Sequence variants of a minibinder against an Acinetobacter LprI-like protein

The target was an Acinetobacter protein containing a lysozyme inhibitor LprI-like N-terminal domain. The site was a mostly helical surface with an adjoining loop, and the binder was a helical miniprotein of 65 residues.

Target sequence, possibly a single domain: MKKFVLIGCSYFLLFFFPTTSFAQVCDAQNLECGKKQFTILQNEVKQKYQQLRTKLTTNQKKNLQYSQLTWMNQRDVTCGREIDKSNAVGCHLNALQTRNTWLDTQISMCKEQTCQTIALDR

Starting binder sequence: GLTERRKELKAEIKALVARIFRESKSPMAHEPAEFAEEIVEDVESGVTQGGKLEYYVYLLKKALS

A model of the two together, with the target as the first chain:
């Protein structure tokens, strides 16, 4: 019987560049800039969600709808519901950017394959 | 029956959405309110189930608190 050693690879420690481009747009202390960026990214997520939705069957739409609602709720739990706080703004912007990227990936998969997306199960 | 229950939940969602847009300036509250409008339409098409409507009402109430 084999024993498994679950060792995470440490390659992520070699990052020299920030992964988010939105830190270049808004100073963390500039709450008004952060609120405007939140609105912009929120609209992008909304548009990509709708774009993906148009390509889905009814059952897939059920899964995507639940996934989107679950994502919003988890983001709010993690980041807090008040974007008037400096640490919350960055958390929310990062969550929106991550969701935008995930939606882009799903849309791309639909263009190249039948829209059989496993990522919509949660 | 279920048709009447769904009508009640839809009306409750619509009222909460209208209240959020009228009373809140928070982008945090507007996001779920806009999503809830789609949810109401999806009830009619069969995409949204009644149990999810109660959960959506709960989330909208959280957005107002």
């Amino acid at each position: 019987m084999k024993k498994f050693v679950l060792i995470g690879c440490s390659y992520f420690l070699l990052f020299f560049f920030p992964t988010t481009s939105f830190a270049q747009v808004c100073d963390a202390q500039n709450l008004e800039c952060g609120k405007k960026q939140f609105t912009i990214l929120q609209n992008e997520v909304k548009q990509k969600y709708q774009q993906l939705r148009t390509k889905l069957t009814t059952n897939q739409k059920k899964n995507l709808q639940y996934s989107q609602l679950t994502w919003m709720n988890q983001r709010d739990v993690t980041c807090g519901r008040e974007i008037d706080k400096s640490n919350a703004v960055g958390c929310h912007l990062n969550a929106l950017q991550t969701r935008n990227t995930w939606l882009d990936t799903q849309i791309s998969m639909c263009k190249e394959q039948t829209c059989q997306t496993i990522a919509l199960d949660r | 029956g279920l048709t009447e229950r769904r009508k009640e939940l839809k009306a409750e969602i619509k009222a909460l959405v209208a209240r959020i847009f009228r009373e809140s300036k928070s982008p945090m509250a507007h996001e779920p309110a806009e999503f809830a409008e789609e949810i109401v339409e999806d009830v009619e098409s069969g995409v949204t189930q009644g149990g999810k409507l109660e959960y959506y009402v709960y989330l909208l109430k959280k957005a107002l608190s």

All structures and mutation effects were computational predictions, not measurements. Each candidate was made from, and compared with, the best design so far, termed the template. Mutated positions always belong to the binder.

1. The first candidate changed A to V at position 63, where the alanine backbone had hydrogen-bonded to target R81. The mutation was a large loss for predicted binding and was dropped. No reliable complex emerged. Valine's branched side chain may have been poorly suited to the end of the binder's third helix.

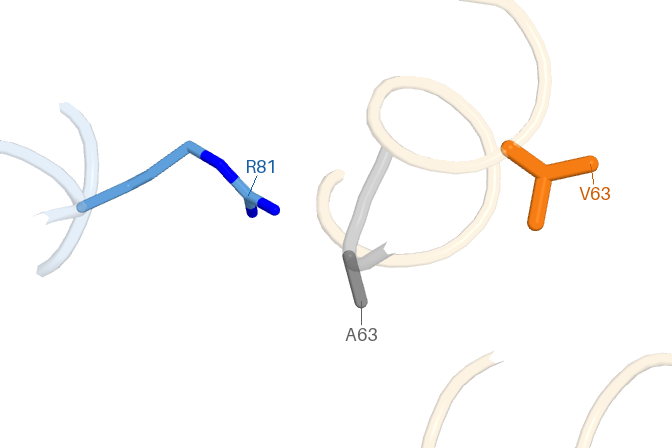
A to V at position 63, overlaid on the template's pose, with the old side chain gray, the new one orange and target R81 blue. Only one of the repeated predictions is pictured each time, with dashes for its possible hydrogen bonds; some don't hold up in repeat predictions, and the text doesn't count them.

2. P to N at position 27 replaced a proline that lay against target F38 and made a backbone hydrogen bond to target Q42. So mutated, the binder was expected to bind far less strongly, and the template stood. The candidate could not be placed confidently, perhaps because asparagine lacks proline's rigidity and nonpolar surface.

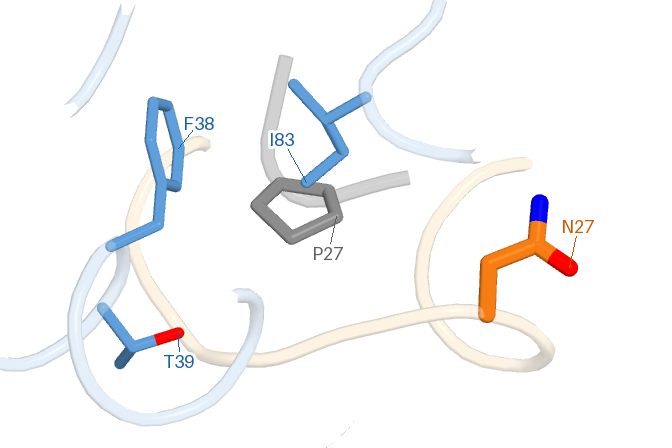
P to N at position 27, overlaid on the template's pose beside target F38, T39 and I83.

3. Q to D at position 49 altered a loop residue that grazed target K62. The mutation was predicted to make the binder more potent, and this candidate became the template. D49 only brushed target K62 and Q65, while binder Y55 and Y56 gained packing against target Y66. A negative charge near the lysine plausibly helped, although no salt bridge appeared.

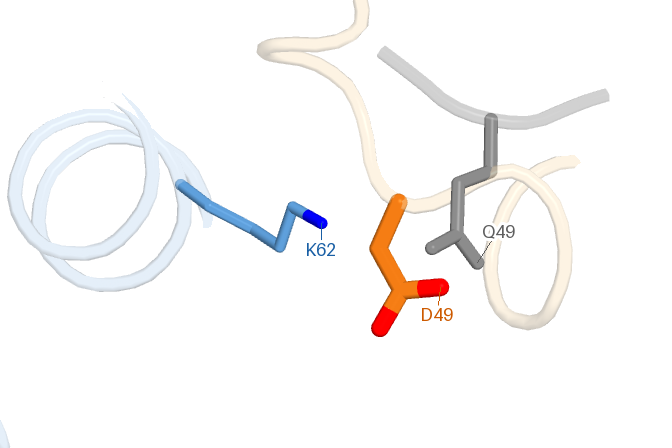
Q to D at position 49, beside target K62.

4. V to N at position 47 replaced a loop valine that rested on target K61. Computed binding was greatly weakened, and the mutation was discarded. With no dependable bound structure, contacts could not explain the loss; this version of the loop may have accommodated asparagine poorly.

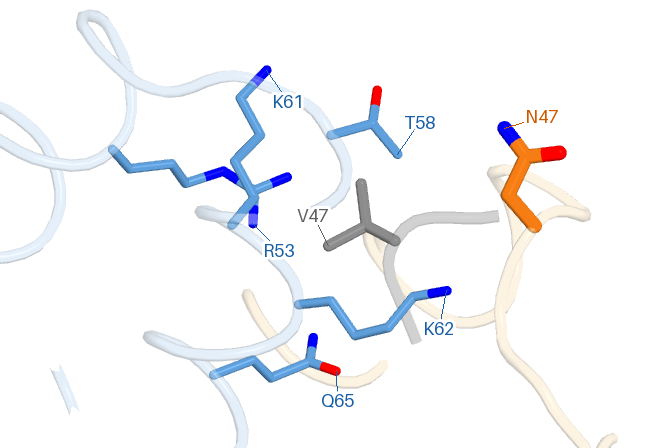
V to N at position 47, overlaid on the template's pose near target T58, K61 and K62.

5. This candidate combined E to D at position 31, D to M at position 42 and A to P at position 63. E31 and D42 had formed salt bridges with target R75 and R53, respectively, and the A63 backbone had bonded to target R81. The modelled interface was far worse than that of the template, which was retained. No trustworthy pose resulted. A shortened acid, a lost charge or a proline in a helix could each have been responsible.

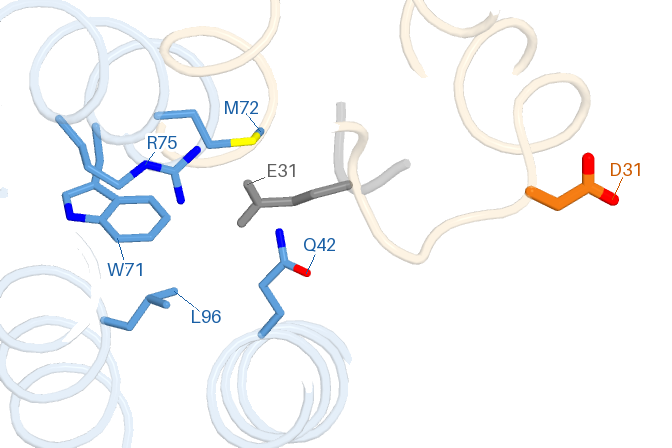
E to D at position 31, overlaid on the template's pose near target Q42, M72 and R75.

6. E to H at position 31 changed only the glutamate that paired with target R75 and lay against target Q42 and M72. In the prediction this was a heavy loss for binding, and it was not kept. The binder's placement became uncertain. Histidine probably could not reproduce the reach of a flexible side chain accepting hydrogen bonds from the arginine.

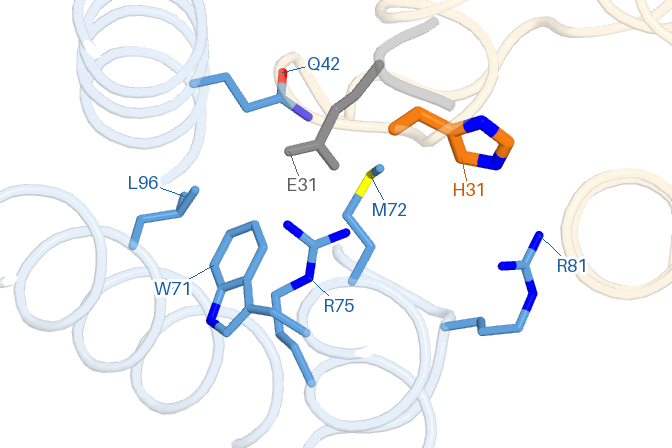
E to H at position 31, overlaid on the template's pose near target Q42, W71, M72 and R75.

7. P to F at position 27 replaced a proline that, in this template, only skimmed target F38 and Q42. With this mutation, the binder was expected to bind less strongly, so proline stayed. F27 packed against target K35, F38 and I83, but binder Y56 and L60 lost packing elsewhere. The larger ring may have gained local contact at the third helix's expense.

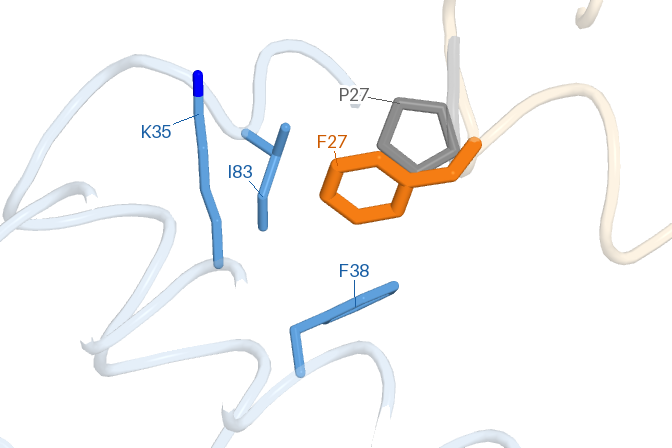
P to F at position 27, with target K35, F38 and I83.

8. P to L at position 32 accompanied K to L at position 52. P32 had scarcely reached target M72, and K52 had leaned on target Y66. The pair was predicted to raise potency and was carried forward. L32 lightly touched target L69 and M72, L52 packed against target Q65 and Y66, and binder D49 gained a salt bridge to target K62, although binder E38 lost its bridge to target R53. Removing a helical proline could have helped, as could removing a positive charge near target K62; the effects were not separated.

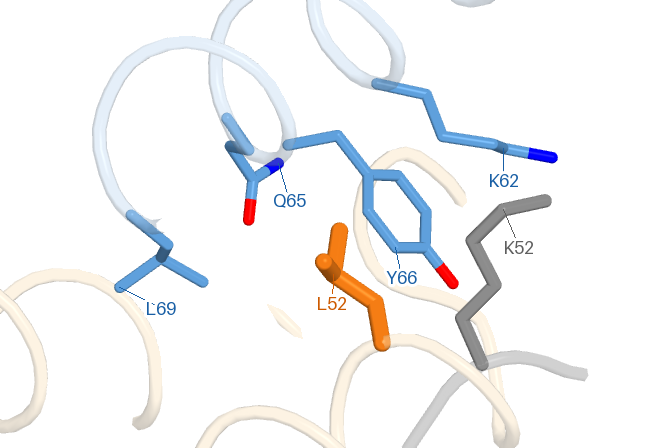
K to L at position 52 near target K62, Q65, Y66 and L69, with the previous binder overlaid on the new pose.

9. L to H at position 59 replaced a leucine lying against target L69 and N73. Computed binding was essentially unchanged, and the template remained. H59 kept both contacts. Elsewhere, binder E38 regained its salt bridge to target R53 while binder K62 lost its hydrogen bond to target N73, so gains and losses may have cancelled.

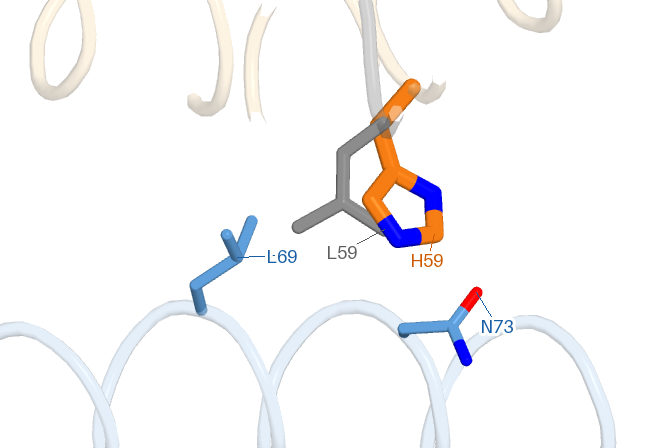
L to H at position 59, with target L69 and N73.

10. F to A at position 35 was paired with D to L at position 42. F35 had covered target Y49, Q68, L69 and M72, and D42 had paired with target R53. The modelled interface was worse than the template's, and neither mutation was kept. A35 merely grazed target M72, as L42 did target R53 and Q65. Lost central packing, the lost salt bridge or both probably accounted for the decline.

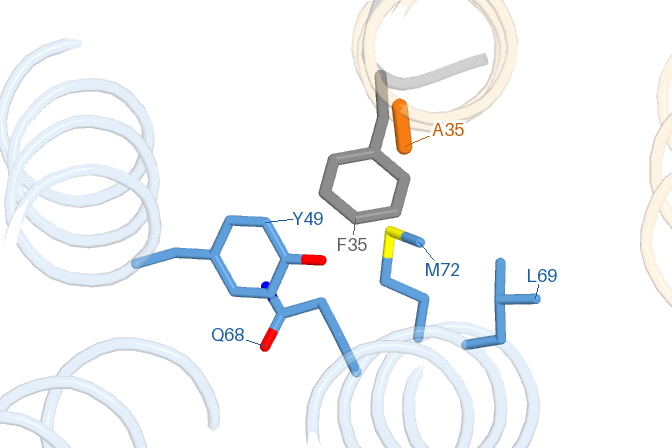
F to A at position 35, with target Y49, Q68, L69 and M72.

11. This candidate carried K to I at position 10, F to L at position 35 and Y to V at position 56. K10 had made no steady target contact, F35 had occupied the patch just described, and Y56 had hydrogen-bonded to target Q65 while touching target L69. The set was a gain for predicted binding and became the template. I10 stayed off the interface, L35 kept the phenylalanine's partners, and V56 retained only target L69. Binder L32 settled against target M72, and binder E38 gained a hydrogen bond to target Y49. Smaller hydrophobic residues may have let the helices fit more closely, but no single mutation could be credited.

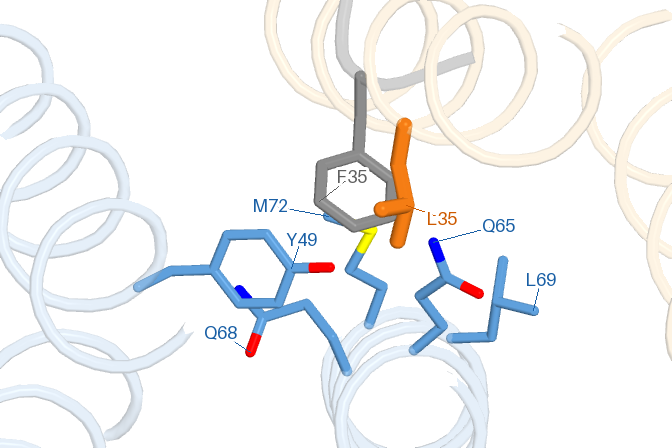
F to L at position 35, with target Y49, Q65, Q68, L69 and M72.

12. E to Q at position 31 and D to Q at position 42 neutralized the acids paired with target R75 and R53. The resulting binder was expected to bind about as strongly, and the template stood. Each glutamine hydrogen-bonded to the corresponding arginine, and binder Q31 still packed against target Q42 and M72. Reach and hydrogen bonding apparently mattered more here than charge.

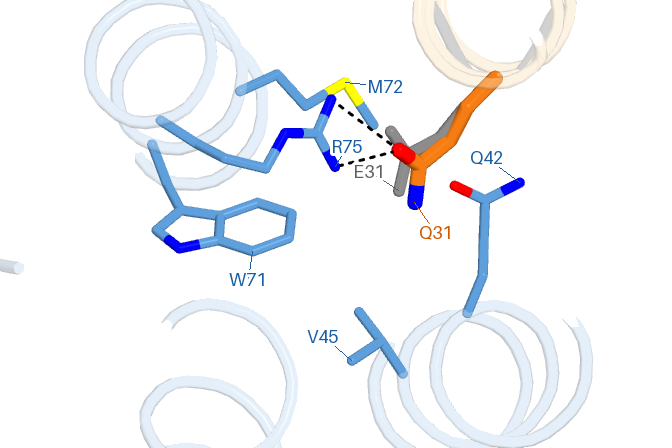
E to Q at position 31, with target Q42, M72 and R75.

13. R to M at position 6 was combined with V to N at position 47 and T to P at position 48. R6 had lacked a steady target partner, V47 had brushed target T58 and K61, and T48 had rested on target K62. The mutations left predicted potency about equal and were not adopted. M6 remained off the interface, N47 packed against target T58, and P48 had a backbone hydrogen bond with target K62, which lost its salt bridge to binder D49. The contrast with candidate 4 suggested that asparagine's effect depended on context, perhaps the neighboring proline or the altered template.

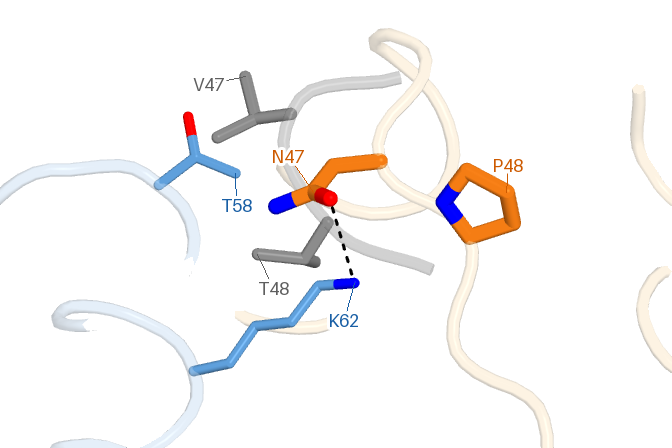
T to P at position 48 and V to N at position 47 near target T58 and K62, with the previous binder overlaid on the new pose.

14. M to L at position 28 accompanied A to E at position 63. M28 had nestled among target F38, D76, R81, E82, I83 and H92, while A63 had grazed target R81. Computed binding was roughly unchanged, so the template was kept. L28 retained target F38, R81 and H92. E63 formed a salt bridge with target R81 but approached the like-charged target D76. Repulsion and reduced packing may have offset the new bridge.

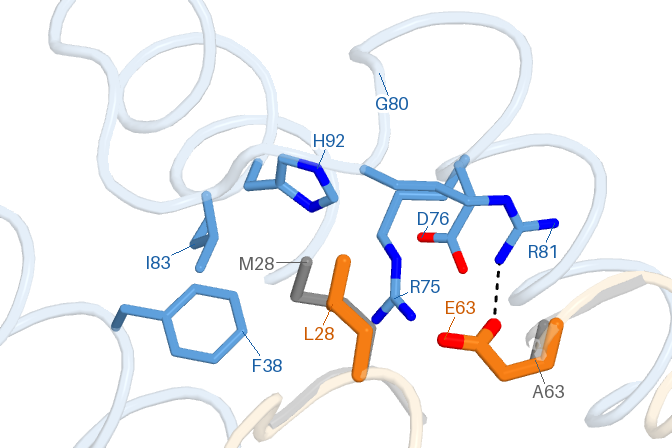
M to L at position 28 and A to E at position 63, with target F38, D76, R81 and H92.

15. L to P at position 59 replaced the leucine contacting target L69 and N73. The modelled interface was about equal to that of the template, which stayed. P59 held only target L69, and binder Y55 lost its contacts with target L69 and T70. Proline usually disrupts helices, and the contacts did not explain this tolerance.

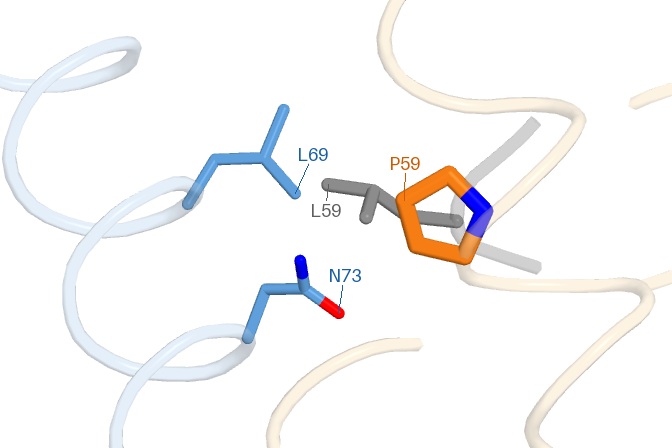
L to P at position 59, with target L69 and N73.

16. This candidate combined V to E at position 47, T to I at position 48 and S to Q at position 65. V47 had skimmed target T58 and K61, T48 had lain against target K62, and S65 had made a backbone hydrogen bond with target R81. The set was neutral for predicted binding and was not retained. E47 formed a salt bridge with target K61, whereas the other new residues made only glancing contacts, possibly cancelling any benefit.

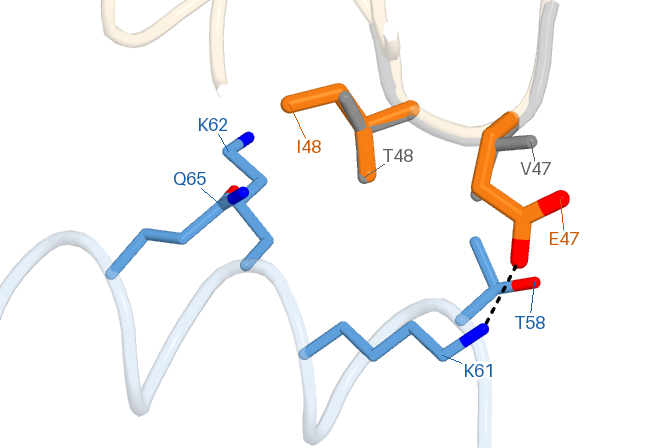
T to I at position 48 and V to E at position 47, with target T58, K61, K62 and Q65.

17. L to G at position 32, E to W at position 34 and L to M at position 59 were made together. L32 had touched target M72, E34 had paired with target K46, and L59 had met target L69 and N73. So mutated, the binder was expected to bind about as strongly, leaving the template in place. G32 made little contact, but W34 spread over target K46, Y49 and Q50, and M59 additionally reached target M72. New packing may have compensated for the lost leucine contact and salt bridge.

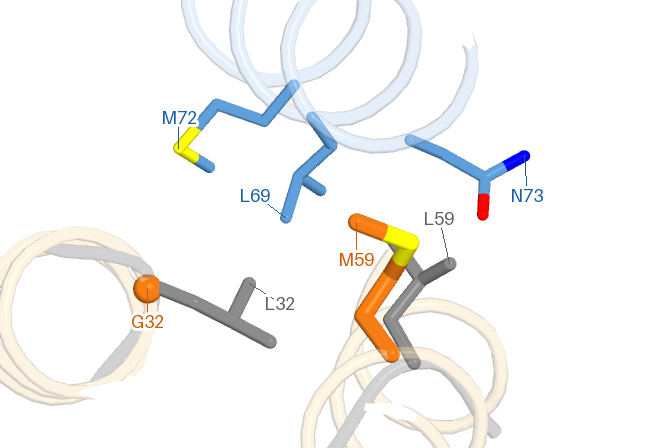
L to M at position 59 and L to G at position 32, with target L69, M72 and N73.

18. I to T at position 39 replaced an isoleucine set against target Q65 and L69. The mutation left the binder about equally potent in the prediction and was not adopted. T39 only grazed target Q65, and binder L32 lost its packing on target M72, suggesting that these contacts were dispensable.

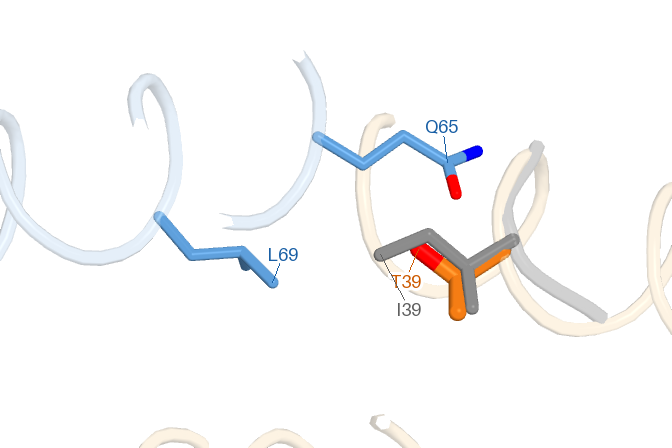
I to T at position 39, with target Q65 and L69.

The best design was candidate 11, whose confidently predicted interface ranked far above the starting one. It carried K to I at position 10, P to L at position 32, F to L at position 35, Q to D at position 49, K to L at position 52 and Y to V at position 56.

Final binder sequence: GLTERRKELIAEIKALVARIFRESKSPMAHELAELAEEIVEDVESGVTDGGLLEYVVYLLKKALS

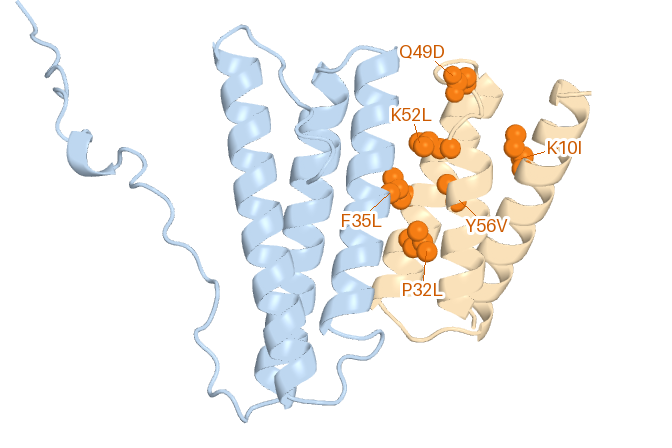
The final complex, with the target pale blue, the binder pale orange and side chains differing from the start shown as orange spheres.

The predictions favored a hydrophobic center of moderate bulk over target Y49, Y66, L69 and M72, supplied by binder L32, L35, L52, Y55, V56 and L59. Near target F38, they favored proline at position 27 and accepted methionine or leucine at position 28. Polar residues met the surrounding positive charges: glutamate or glutamine at position 31 for target R75, E38 and aspartate or glutamine at position 42 for target R53, and aspartate at position 49 for target K62. Positions 39 and 59 tolerated the substitutions tried.

The predictions disfavored asparagine or phenylalanine at position 27, histidine at position 31, valine at position 63, and alanine at position 35 together with leucine at position 42. Both candidates with a nonpolar residue at position 42 fared worse, although neither isolated that mutation. Asparagine at position 47 was strongly disfavored in one context and tolerated in another, so its effect could not be assumed to transfer between designs.